Mutating a nanobody against a Sulfolobaceae DUF5751 protein

The site on this DUF5751 domain-containing protein from Sulfolobaceae posed a mixed chemical problem. A helix bearing exposed nonpolar side chains lay beside a strand whose backbone was open to hydrogen bonding, with acidic and basic groups around both. A binder had to cover the greasy surface without leaving polar groups buried and unpaired. Nothing was assayed: all structures and effects on binding were predicted by a model.

Target sequence: MPYKNILTLISVNNDNFENYFRKIFLDVRSSGSKKTTINVFTEIQYQELVTLIREALLENIDIGYELFLWKKNEVDIFLKNLEKSEVDGLLVYCDDENKVFMSKIVDNLPTAIKRNLIKDFCRKLS

Starting nanobody: QVQLQESGGGLVQPGGSLRLSCAASGFTFDDIFQSWVRQAPGEGREWVSAIEASSGKTYYADSVKGRFTIARDNVKNTLYLLMDSLKSDDTAVYYCARLVENRERNHIRLIWGQGTQVTVSS

In silico complex, binder last:
Amino acid sequence: MPYKNILTLISVNNDNFENYFRKIFLDVRSSGSKKTTINVFTEIQYQELVTLIREALLENIDIGYELFLWKKNEVDIFLKNLEKSEVDGLLVYCDDENKVFMSKIVDNLPTAIKRNLIKDFCRKLS
Amino acid sequence: QVQLQESGGGLVQPGGSLRLSCAASGFTFDDIFQSWVRQAPGEGREWVSAIEASSGKTYYADSVKGRFTIARDNVKNTLYLLMDSLKSDDTAVYYCARLVENRERNHIRLIWGQGTQVTVSS
């Protein structure tokens, strides 16, 4: 059964962000979903992110999405807002430099969301 | 709450012309870009044309370049697609899509219209 809405978490070094970001759309597509809510914790300037999204989106116009850019000290606010979300899939992206941070987020996700994990790229993208 | 509504579709002979409109209703957004996308029966969605909000720069897929023109009326908050020299391959449902932002929330969202049917047949 295809996923209705995939929760996507990403925190990677800015230099690698574009490559990981484009991978999100591939993974959403291969899961059979046409919708994701992307939560970015990468230290990236908002205008830089907007430029990248515009370019990548033209190639992936068939996927519905919302995107939030969070500061890393806003995890508690993110978790509070998440309690009412209707998500049935989870994608996680991080590189080595962000593993500890992302593990903290994932460990604090509601159990119902954690059991819907589709892919976790925090382990050397294995 | 923002809604997008396309209009102007219909049946037309090859070589004919149509003008599609996409009206937005609801509160004002900060647009990043506005676009037209089409979907033929049994096929995936195909990007057709786009216009950047800040620069006004326009983009066209190779399949429509020279025949289609994207335009925007900021006063009416309406996006247009002027289609000339229509071919049977242009038969599709045409959607408008807008990438919008709320800078206070660092929130970006893609909004779709309901679509309008364009049929080109002899």

Residues were numbered sequentially along each chain, without an antibody numbering scheme. In the starting model, CDR3 ran alongside the target strand, with binder N106, I108 and L110 making backbone hydrogen bonds to target L69, L67 and Y65. Binder I32 and F33, in CDR1, rested on the helix, and E52, in CDR2, formed a salt bridge with target R54. Each mutant was built on the working design, the best one up to that point.

The predicted consequence of N106R for complex formation was a gain. The asparagine had lain against target Y46 and L69. Arginine gave up that packing but kept the backbone pairing, added a hydrogen bond to the L69 backbone and reached target E74 in a salt bridge. These probably outweighed the nearby positive charge of target K71. This mutant became the working design.

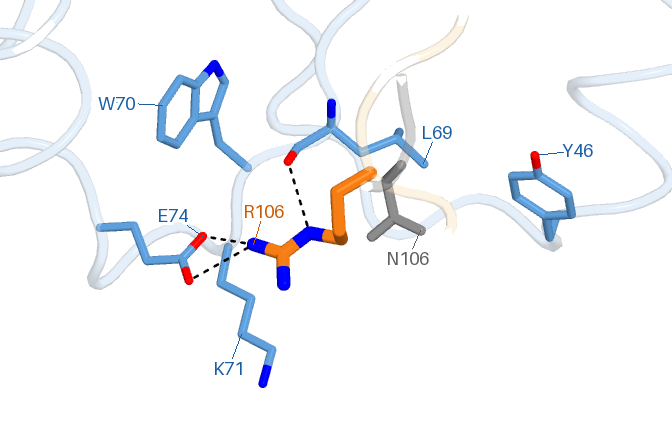
N106R, with the old side chain gray, the new one orange, and target Y46, L69, K71 and E74 blue. Here and below, any dashes link polar atoms that lie close in one sampled model; only those that persist from model to model count as bonds in the text.

The I108D change seemed to hurt predicted binding badly. The CDR3 isoleucine had nestled among target Y46, I53 and L67, and with aspartate the binder could not be placed reliably. Burying a carboxylate among those side chains was probably too costly, and I108 stayed.

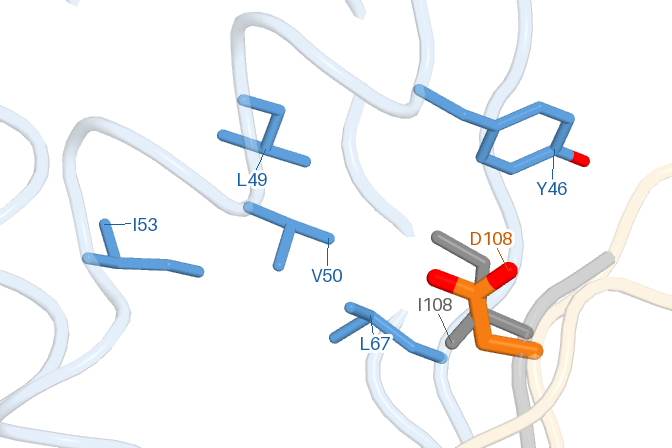
I108D near target Y46, I53 and L67.

With F33L, the binder was expected to grip the target less well. The phenylalanine had covered target R54 and L57, whereas leucine met L58 and I61. The flat ring may have fitted this stretch of helix better in this design, and it was retained.

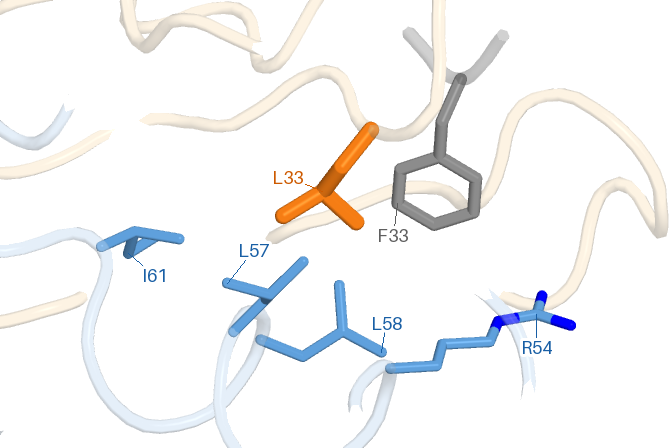
F33L beside target R54, L57, L58 and I61.

For F33Y/R105D/R106S, the computed result was a large loss in complex formation. No dependable pose emerged. The two CDR3 arginines had supplied packing on target Y46 and the bridge to target E74, so their removal was a plausible cause, but the three mutations could not be separated. The set was dropped.

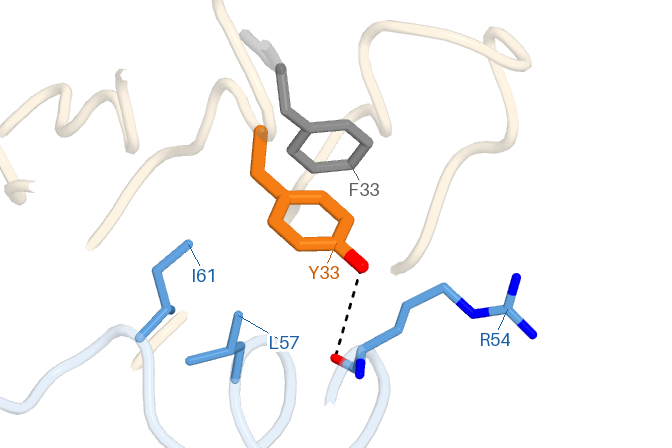
F33Y with target R54, L57 and I61.

R105S/R106H/R109Y appeared to do severe harm to modelled binding. It replaced three arginines that had met target Y46, E74 and E66, respectively, and left the binder's placement uncertain. Removing so much positive charge near two glutamates may have contributed. The working design stood.

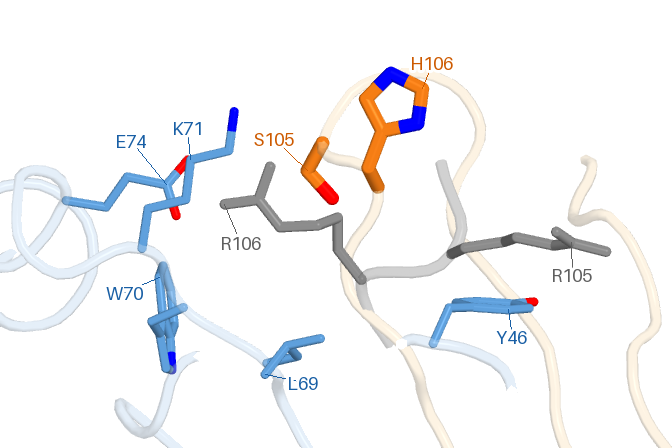
R106H and R105S near target Y46, L69 and E74.

With Q34M/R109P/L110N, the predicted grip was far weaker. Binder Q34 had made no consistent contact, while R109 had touched target E66 and L110 had covered target L57 and Y65. The mutant gave no trustworthy structure and was discarded. Proline could have distorted the paired strand, and asparagine was a polar replacement for a nonpolar contact, though neither was tested alone.

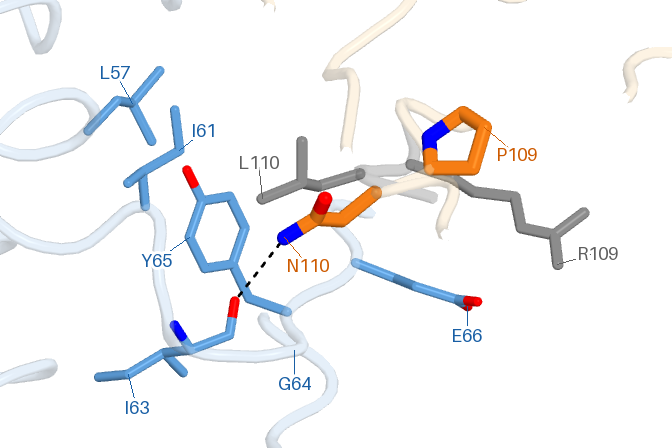
L110N and R109P beside target L57, Y65 and E66.

E52Q/L99W/R105V brought a large predicted loss in complex formation. Binder Q52 hydrogen-bonded to target T51 in place of the salt bridge to R54. The bulky W99 lay on target L57, L58 and I61, where leucine had met I53, and V105 only grazed target F68, leaving Y46. Together these suggested a shifted interface whose new contacts did not repay the old ones. None of the three was kept.

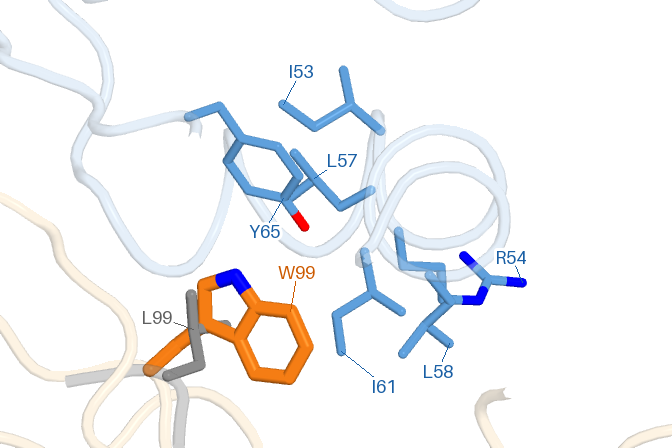
L99W among target I53, L57, L58 and I61.

The R106W change seemed to hurt in the model. Tryptophan preserved the backbone pairing and lay against target Y46 and L69, much as the original asparagine had, but could not form the salt bridge with target E74. That pointed to charge, more than size, as the advantage of arginine, which stayed.

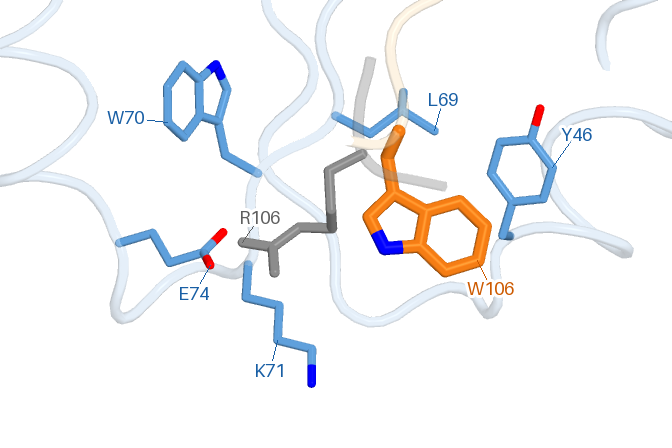
R106W with target Y46, L69, K71 and E74.

With R105T, the binder was predicted to hold the target far less tightly. Arginine had leaned on target Y46, but the short, branched threonine found no lasting partner. Binder H107 also lost a hydrogen bond to target E66, while I32 and I108 picked up contacts with target Y46 and L69. The large penalty may therefore have reflected a wider rearrangement. R105 was retained.

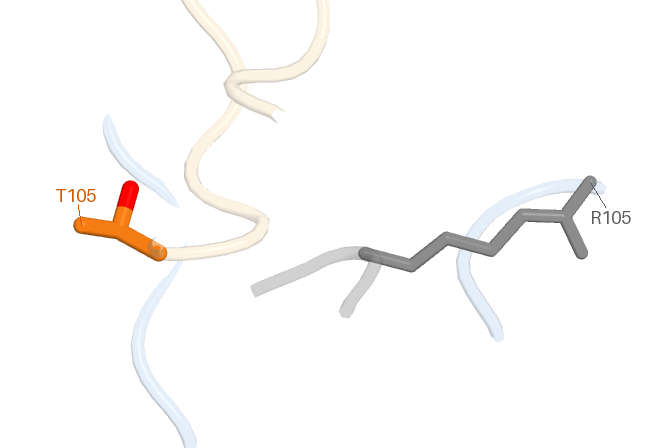
R105T, with the old binder laid onto the new pose and no target residue close enough to draw.

The computed effect of F33M/R106Q/I108F on complex formation was a heavy loss. Methionine touched target L58 instead of R54 and L57, and glutamine lacked the bridge to target E74. Binder F108 spread across target Y46, V50, L67 and L69 but no longer met I53. Its broader packing did not rescue the combination, which was set aside without showing what F108 would do alone.

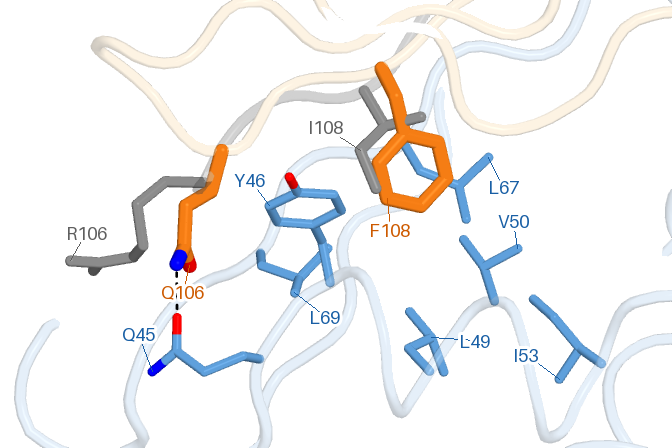
I108F and R106Q near target Y46, V50, L67 and L69.

R105K seemed to do almost nothing to predicted binding. Lysine rested on target Y46 as arginine had. Beside the threonine result, this suggested that a long, positively charged side chain sufficed, although length and charge were not separated. The working design kept its arginine.

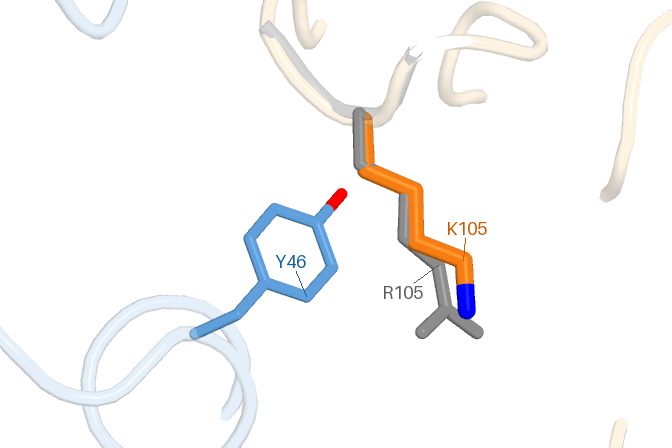
R105K beside target Y46.

With I108Q, the modelled grip was much worse. Glutamine kept the backbone bond to target L67 and even added a hydrogen bond to target Y46, but lost the contact with I53. Since a neutral amide had now fared badly, as aspartate had, the likely problem was polarity in a nonpolar pocket. Isoleucine stayed.

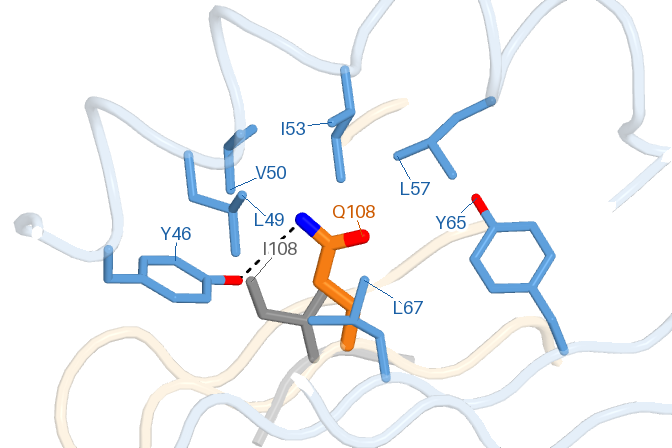
I108Q among target Y46, I53 and L67.

For E52D/I108P/L110I, the prediction was a steep loss in complex formation. There was no reliable pose to inspect. Proline lacks the amide hydrogen used in strand pairing and may have broken the link to target L67, while the shorter aspartate may have struggled to reach target R54. The set was dropped with its individual effects unresolved.

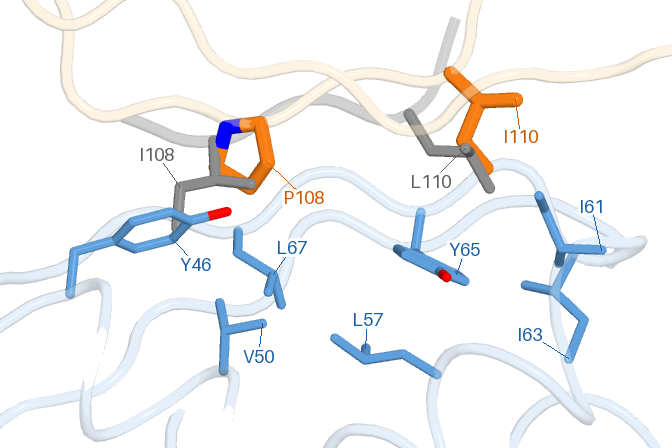
I108P and L110I with target Y46, I61, Y65 and L67.

I32L/S35R/R105K appeared to weaken computed binding. Position 32 lost its contact with target V50, and K105 had no steady partner this time. Binder S35 had only brushed target L57, whereas arginine extended over L58 and I61. Binder F33 and W47 lost contacts with target L57 and L58, suggesting that the large charged group crowded its neighbours off the nonpolar patch. The mutant was not kept.

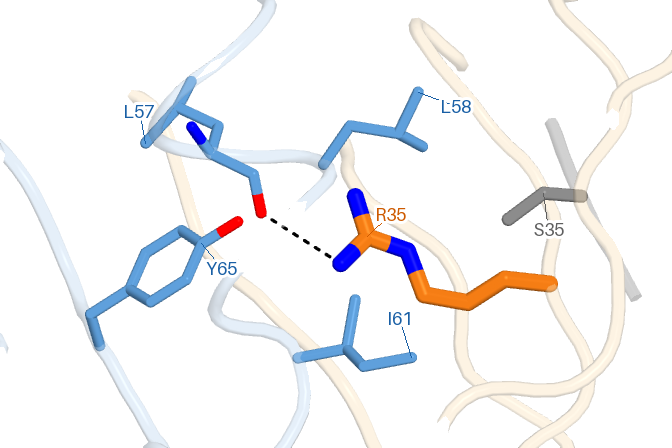
S35R near target L57, L58 and I61.

With L110I alone, the binder was predicted to grip better. Isoleucine stayed on target Y65 and exchanged L57 for I61 and G64, though the backbone bond to Y65 was no longer seen. Binder V37, Y59 and R106 gained contacts with target D62, L58 and Y46, respectively, while F33 left target L57. The beta-branched side chain may have let the whole interface settle more favorably. L110I joined N106R in the working design.

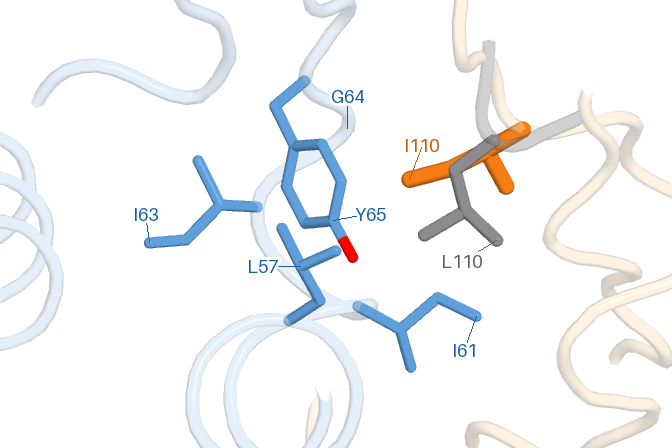
L110I beside target L57, I61, G64 and Y65.

R103K made no real difference to predicted complex formation. Both side chains lay against target Y46, consistent with their similar reach and shared charge. The working design was unchanged.

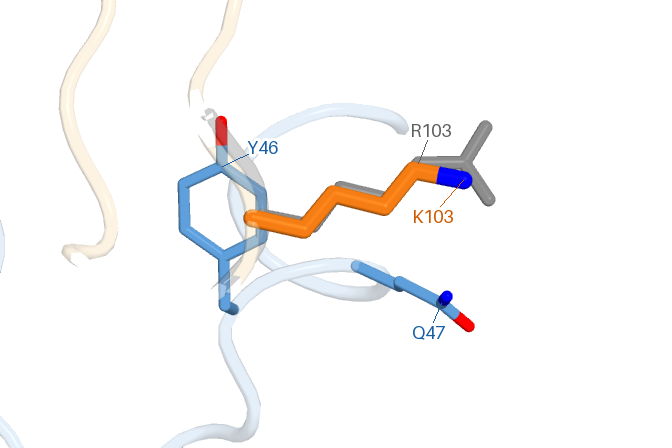
R103K with target Y46 and Q47.

The F33Y/R103K/R109F combination seemed to help modelled binding. Tyrosine kept the ring's packing on target R54 and L58 and added a hydrogen bond to the R54 backbone. Binder F109 rested on target E66, which arginine had only skimmed, while K103 made glancing contact with target Y46 and Q47. Binder V37 lost its contact with target D62. As R103K alone had been neutral, the gain probably came from position 33, position 109 or both. All three mutations were carried forward.

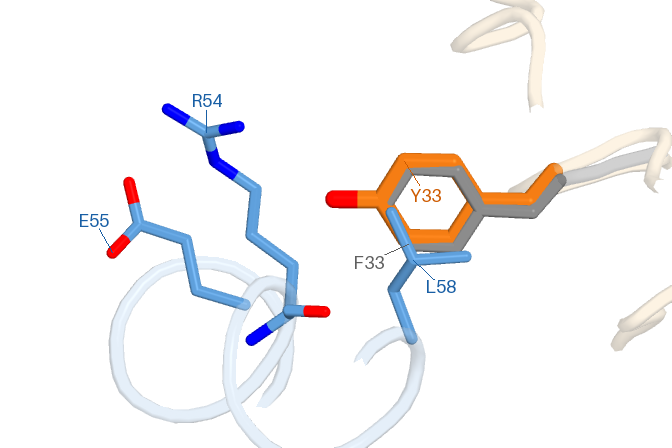
F33Y beside target R54, E55 and L58.

With Y33V, the expected grip was about the same. Valine touched only target L58, giving up both interactions with R54. Binder W47 and F109 lost contacts with target I61 and E66, but in the binder framework V37 regained target D62, and R45 hydrogen-bonded to the backbones of target K34 and D62. These gains may have compensated, so a ring at 33 did not appear essential in this background. Tyrosine was kept.

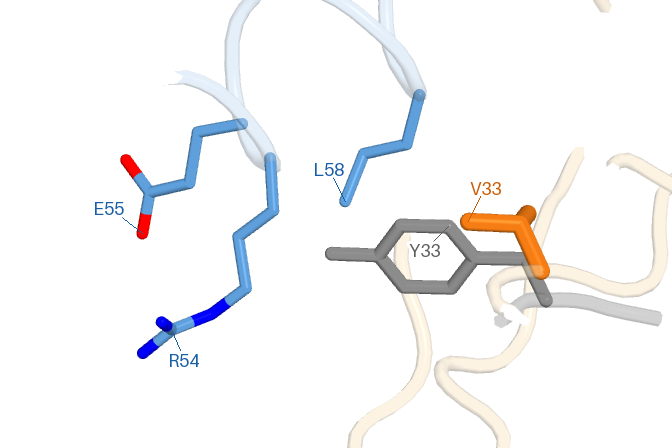
Y33V near target R54, E55 and L58.

The best design overall was F33Y/R103K/N106R/R109F/L110I. It had a confidently modelled interface and was predicted to bind far better than the starting nanobody.

Final sequence: QVQLQESGGGLVQPGGSLRLSCAASGFTFDDIYQSWVRQAPGEGREWVSAIEASSGKTYYADSVKGRFTIARDNVKNTLYLLMDSLKSDDTAVYYCARLVENKERRHIFIIWGQGTQVTVSS

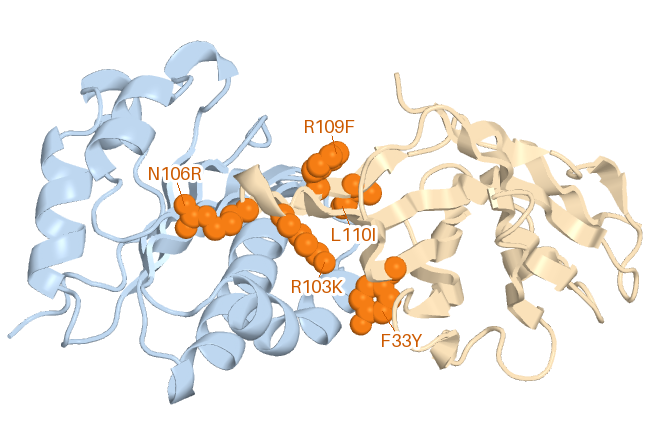
The whole final complex, with the target pale blue, the binder pale orange and the side chains that differ from the start as orange spheres.

The predictions favored a binder whose CDR3 paired with the target strand through the backbone at positions 106 and 108. They preferred arginine at 106, within reach of target E74, and nonpolar isoleucines at 108, against target Y46 and L67, and at 110, against target I61 and Y65. Either arginine or lysine served at 103 and 105, near target Y46. On the helix, the best model kept the salt bridge from binder E52 to target R54 and covered target L58 with Y33, W47, A50 and Y59. Tyrosine at 33 and phenylalanine at 109 were favored as part of a combination, and valine did about as well at 33.

The clearest things to avoid were a polar or charged residue at 108, the short threonine at 105, and trading the charge at 106 for bulk. Leucine at 33 was also disfavored where it was tried. Proline in the paired strand, asparagine at 110 and large side chains at 35 or 99 appeared only in combinations predicted to bind worse, so the case against each was less direct.